Q: A phenylalanine on the target, a bacterial UPF0033 domain-containing protein, lies against both helices of a 66-residue minibinder. What surrounds it?

The target sequence is MEMFRTLDIRGLSFFKAFQLASDEFRRIKKNGILELIVDKKKNFTEDFSKWAKSQGCKISDIEDDHRMVRLFIRKGSRVVKA

The starting binder is EANYATPEARRREEISVALVSEFLRVFGPDGKIPREMVLEMIEFAERNGTQSPAARAALARAKRML

The two are predicted to dock like this:
């Protein structure tokens, strides 16, 4: 459905962030991108990288500055199902 | 099969089960899930329905992480 979606998950617990990211990622079309805006002080990059790998994907780009981190995950041609 | 008031209630429970199961599969083996996060996951599961055997099993798995 969507080729690009942005979620701002700053200030959320990781489980809530995971819930929202998973829901949005399910709605993104093949080859689309999910952008996650996360708190710099929360180590979500490692956790979301692990989640992306479990989906057969990877974080395709990271934009890091002094306030926030933006993670980009491309939905690949192959999605790992449970 | 569980008795659902609406098709939307069934879907909500199915999505919850899938989400909790996926979270536990990906992050559970490391044993690093903070207790407060496990409690949040349990509340989420209970809020979204635990009528089916799959939902009950997912909830039980989450509770074992405490």

A: All structures and binding outcomes here are predicted from models of the complex, not measured. That residue is target Phe15, part of an aromatic patch with Phe14 and Phe18. The binder covers the patch with Leu19, Glu22, Phe23 and Phe27 from its first helix, and Met37, Glu40, Met41 and Phe44 from its second. Each trial is compared with the best design so far.

Q: What happens to binding when the binder carries p.Glu40His?

A: Predicted binding deteriorates sharply. Binder Glu40 hydrogen-bonds to target Ser13 and rests against Phe15. Histidine replaces a flexible, negatively charged side chain with a ring that may be unable to do both. The variant has no reliable modelled pose, so its contacts are unknown. The starting design stays.

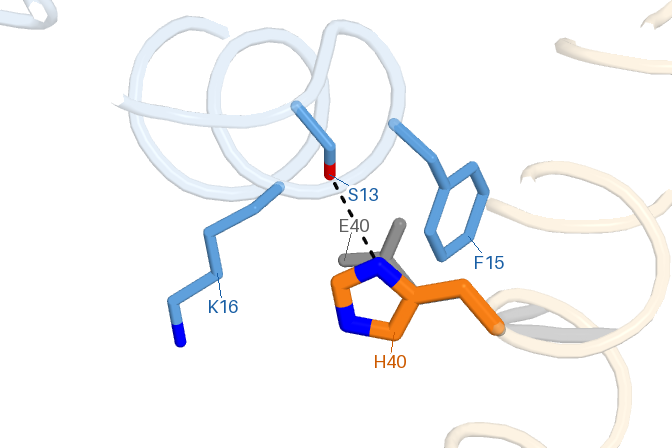
Binder p.Glu40His, with the old side chain in gray, the new one in orange, and target Ser13, Phe15 and Lys16 in blue. Throughout, dashed lines are the polar contacts of just the one model drawn; some don't hold up in repeat predictions, and the text doesn't count them.

Q: What would you expect p.Asp30Ser with p.Glu40Asp to do to binding strength, if anything?

A: I would expect them to weaken it. In the binder's loop, Asp30 forms a salt bridge with target Lys50, which neutral serine only grazes. Binder Asp40 keeps the hydrogen bond to target Ser13 but, one carbon shorter than glutamate, loses the packing against Phe15. Either loss could matter, and neither mutation is kept.

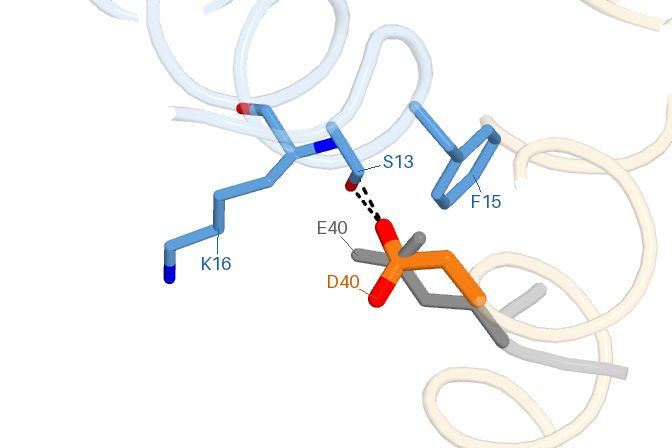
Binder p.Glu40Asp with target Ser13, Phe15 and Lys16.

Q: Is binding lower or higher after p.Val26Phe?

A: Much lower, by prediction, so valine stays. Val26, on the binder's first helix, sits against target Lys50 and Ser54. A phenyl ring may be too bulky for that space, though the variant cannot be placed with enough certainty to tell.

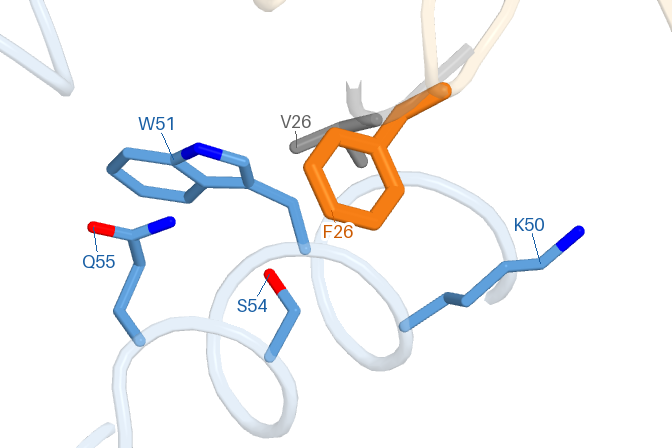
Binder p.Val26Phe with target Lys50, Trp51, Ser54 and Gln55.

Q: Does p.Ile15Arg compromise binding relative to the best design so far?

A: No, it is a predicted improvement and is carried forward. Ile15, on the binder's first helix, only brushes target Arg26. Arginine puts a positive charge near that positive residue, which would ordinarily be unfavorable, so the contacts do not explain the gain.

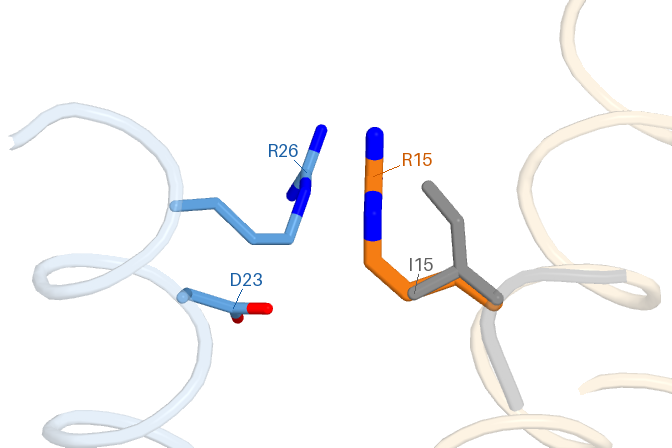
Binder p.Ile15Arg with target Asp23 and Arg26.

Q: What happens when the binder carries both p.Phe27Leu and p.Glu40His?

A: Modelled binding deteriorates greatly, and both are dropped. Binder Phe27 lies against target Phe14, Phe18, Asp47 and Lys50, a surface that leucine may cover less well. No dependable pose emerges, however, and p.Glu40His is very damaging alone, so the leucine's share cannot be judged.

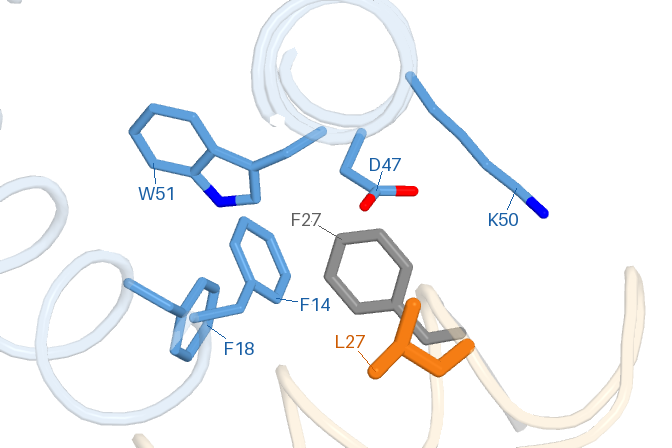
Binder p.Phe27Leu, laid onto the earlier design's pose, with target Phe14, Phe18, Asp47, Lys50 and Trp51.

Q: What would you expect from p.Glu22Asp together with p.Met37Ile?

A: They are predicted to strengthen binding, and both are kept. Binder Glu22 contacts target Phe18 and by now hydrogen-bonds to Trp51 and Gln55, whereas the shorter aspartate hardly reaches Phe18. Binder Met37 rests on target Phe14 and Phe15, while isoleucine only skims them and Ser13. These thinner contacts do not account for the gain. Binder Arg15 is no longer close to target Arg26, which might ease repulsion, but neither mutation can be credited alone.

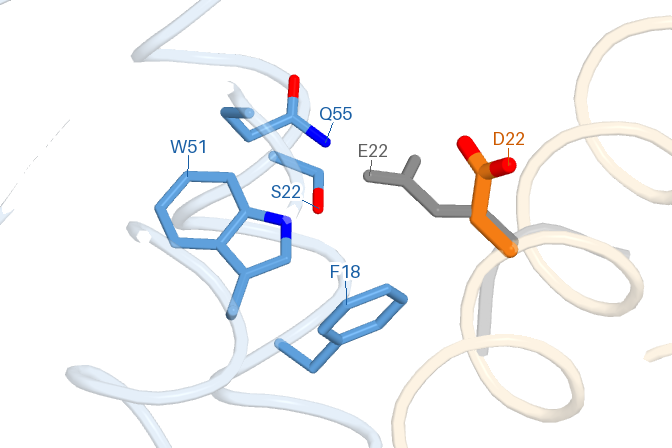
Binder p.Glu22Asp with target Phe18, Ser22, Trp51 and Gln55.

Q: Is binding lower or higher after p.Arg25Gln?

A: Neither; the prediction is essentially the same, and arginine stays. Arg25, on the binder's first helix, touches target Ser54 and Gln55 only lightly, and glutamine makes no lasting contact. The position seems to contribute little.

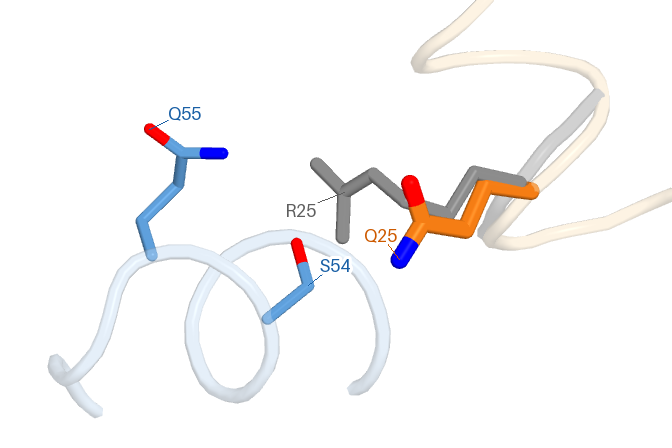
Binder p.Arg25Gln with target Ser54 and Gln55.

Q: Do p.Glu40Leu and p.Met41Ala together compromise binding?

A: Yes, severely in the prediction, and neither is kept. At binder position 40, leucine cannot hydrogen-bond to target Ser13 and scarcely meets Phe15. Binder Ala41 still contacts target Phe15, but offers much less nonpolar surface than methionine. Both could contribute, and this trial does not separate them.

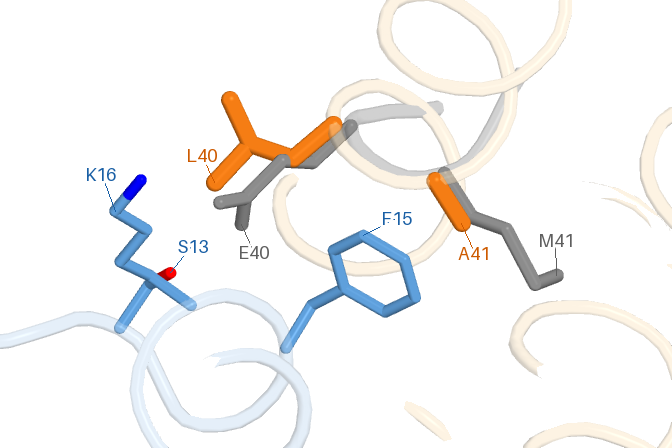
Binder p.Glu40Leu and p.Met41Ala with target Ser13, Phe15 and Lys16.

Q: What happens to binding with p.Leu19His?

A: It is expected to stay level, so leucine remains. Binder Leu19 lies against target Phe18 and Gln19. Histidine keeps the Gln19 contact and exchanges the Phe18 packing for a hydrogen bond to target Asp23, plausibly an even trade.

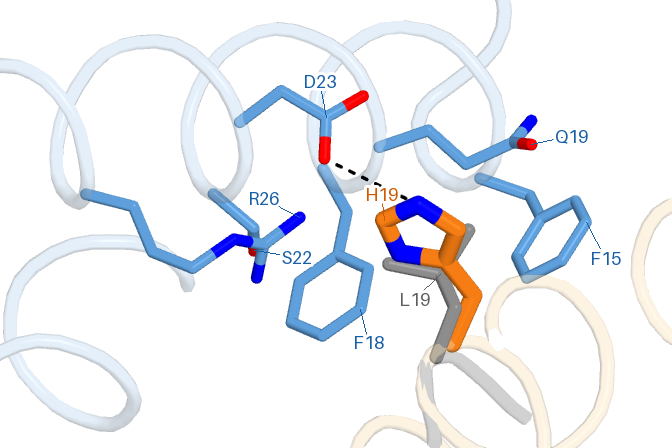
Binder p.Leu19His with target Phe15, Phe18, Gln19, Ser22, Asp23 and Arg26.

Q: What would p.Phe23Val do to binding strength, if anything?

A: It is predicted to weaken it greatly and is set aside. Binder Phe23 spans target Phe14, Phe15 and Phe18. The smaller valine loses Phe14, and binder Phe27 also comes away from target Phe18. Binder Leu19 and Asp22 gain some packing on the patch, but apparently too little to replace the ring.

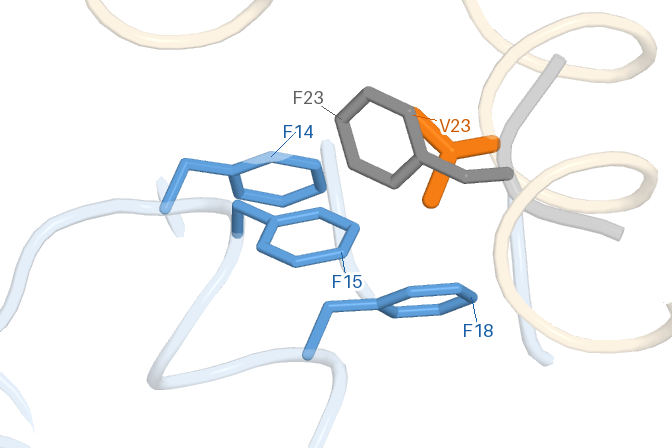
Binder p.Phe23Val with target Phe14, Phe15 and Phe18.

Q: Is binding lower or higher after p.Asp22Asn?

A: Neither; computed binding is about the same, and aspartate stays. Both side chains make only glancing contact with target Phe18, so the negative charge at this binder position seems dispensable.

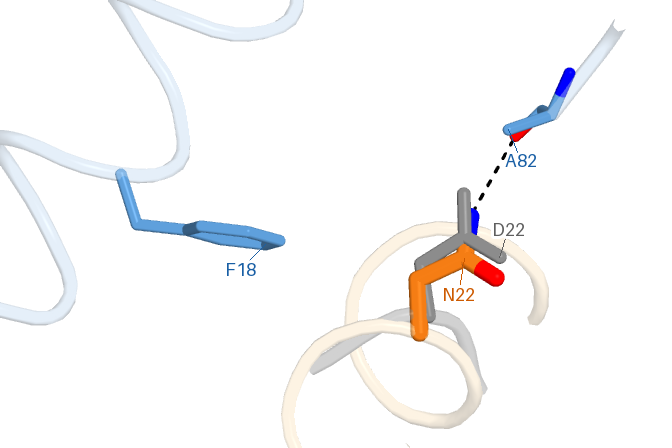
Binder p.Asp22Asn with target Phe18 and Ala82.

Q: Does p.Ala18Arg compromise binding relative to the best design so far?

A: No, modelled binding improves, and the mutation is carried forward. Ala18, on the binder's first helix, has no stable contact with the target. The longer arginine forms a salt bridge with target Asp23 and lies against Arg26, and binder Arg15 now pairs with Asp23 too. Those attractions presumably outweigh the nearby positive charge of target Arg26.

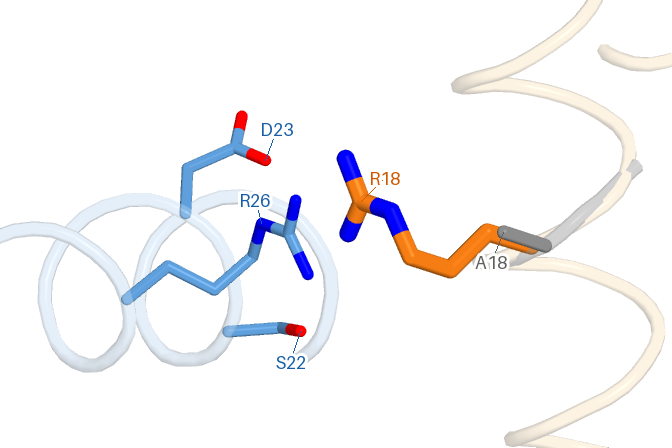
Binder p.Ala18Arg with target Ser22, Asp23 and Arg26.

Q: What happens when the binder carries p.Phe27Lys?

A: Predicted binding falls steeply, so phenylalanine stays. Lysine still contacts target Phe14 and Asp47, and adds a salt bridge to the latter. But it gives up the ring's packing against target Phe18 and Lys50, and binder Asp30 loses its bridge to Lys50. A new charge pair seems poor compensation for those losses.

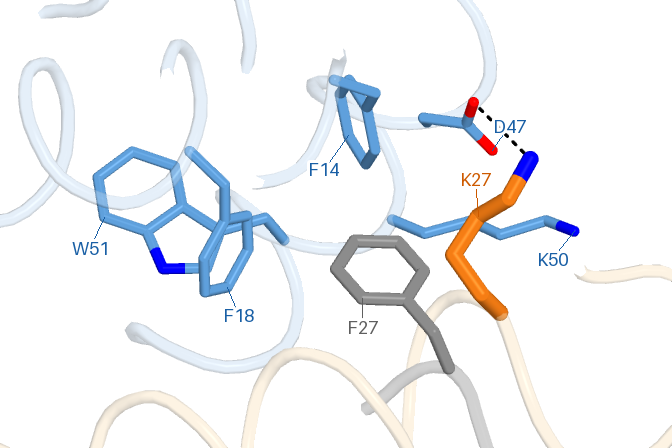
Binder p.Phe27Lys with target Phe14, Phe18, Asp47, Lys50 and Trp51.

Q: What would you expect p.Arg18Lys to do?

A: I would expect weaker binding, and arginine is retained. Lysine has the same charge, yet holds neither the salt bridge to target Asp23 nor the packing against Arg26. Arginine's longer reach and flat, hydrogen-bonding guanidinium group probably matter beyond its charge.

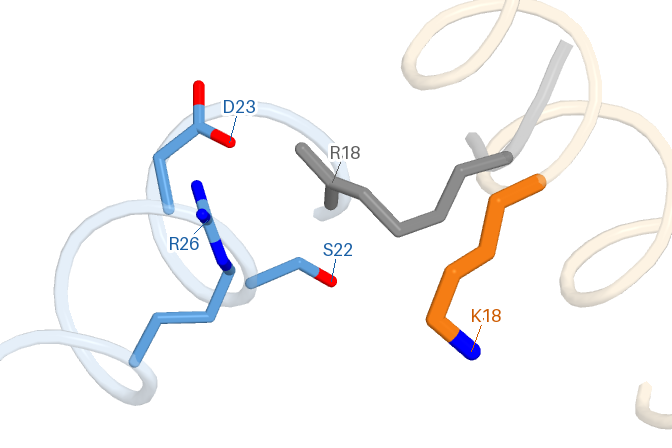
Binder p.Arg18Lys with target Ser22, Asp23 and Arg26.

Q: Is binding lower or higher after p.Phe23Ile?

A: It is predicted to be far lower, and the mutation is dropped. There is no trustworthy pose to read contacts from. Like valine, isoleucine is nonpolar and branches near the backbone, which suggests that hydrophobicity alone cannot replace a broad ring across target Phe14, Phe15 and Phe18.

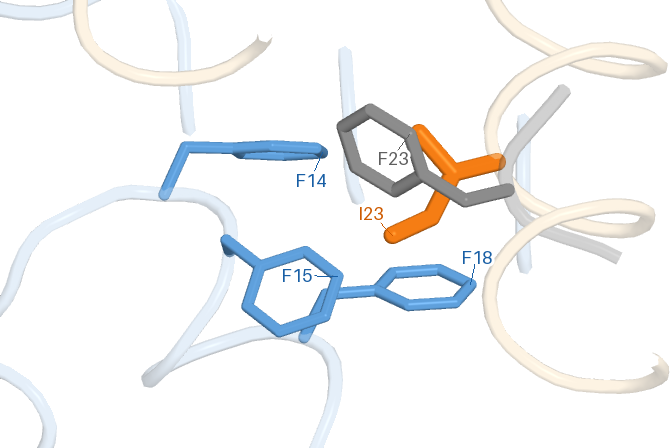
Binder p.Phe23Ile with target Phe14, Phe15 and Phe18.

Q: Do p.Arg15His and p.Phe23Val together compromise binding?

A: Yes, predicted binding suffers heavily, and neither is kept. The binder gives up an arginine that pairs with target Asp23 and the ring that spans the aromatic patch, and its placement becomes uncertain. Given its earlier effect alone, p.Phe23Val could be enough to explain this, leaving the histidine's effect unknown.

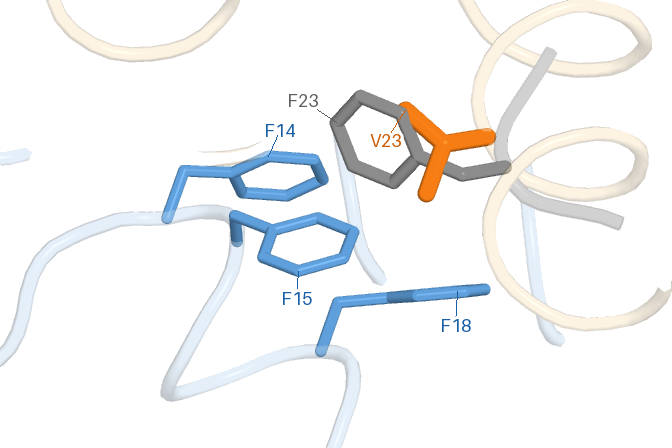
Binder p.Phe23Val with target Phe14, Phe15 and Phe18.

Q: What happens to binding with p.Arg15Ser?

A: It is expected to deteriorate, so arginine stays. Short, neutral serine makes no persistent target contact, and the lost salt bridge to target Asp23 is the likely cause. Binder Leu19 gains contact with target Phe15, apparently without making up the difference.

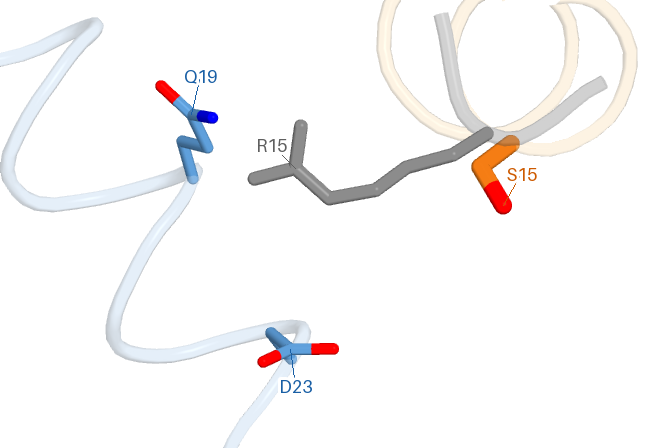
Binder p.Arg15Ser with target Gln19 and Asp23.

Q: Which design ranks best overall?

A: The one carrying p.Ile15Arg, p.Ala18Arg, p.Glu22Asp and p.Met37Ile. Its predicted binding is far better than the starting design's, and its interface is modelled with confidence.

Its sequence is EANYATPEARRREERSVRLVSDFLRVFGPDGKIPREIVLEMIEFAERNGTQSPAARAALARAKRML

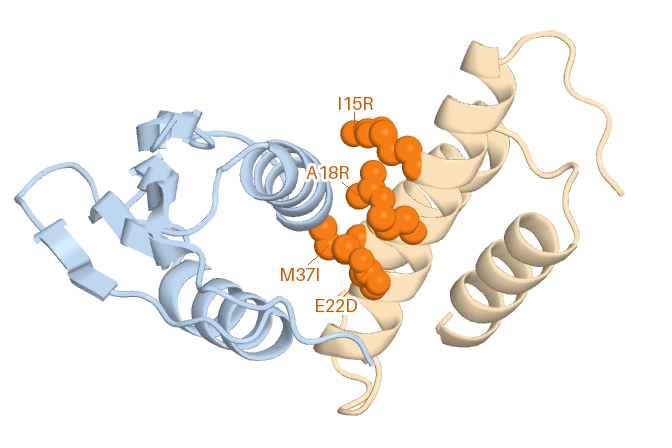
The final complex, with the target in pale blue, the binder in pale orange and the side chains that differ from the start as orange spheres.

Q: What does this target want from a binder?

A: The predictions favor phenylalanine at binder positions 23 and 27 over the target's aromatic patch, with Leu19, Met41 and Phe44 packing around them. They favor a compact valine at 26 and glutamate at 40, which reaches both target Ser13 and Phe15. Arginines at binder positions 15 and 18 pair with target Asp23, while binder Asp30 pairs with target Lys50, though no trial isolates its value.

The binder tolerates histidine at 19, asparagine at 22 and glutamine at 25. The predictions argue against smaller branched residues at 23, a bulky ring at 26, lysine at 18 or 27, serine at 15 and histidine at 40.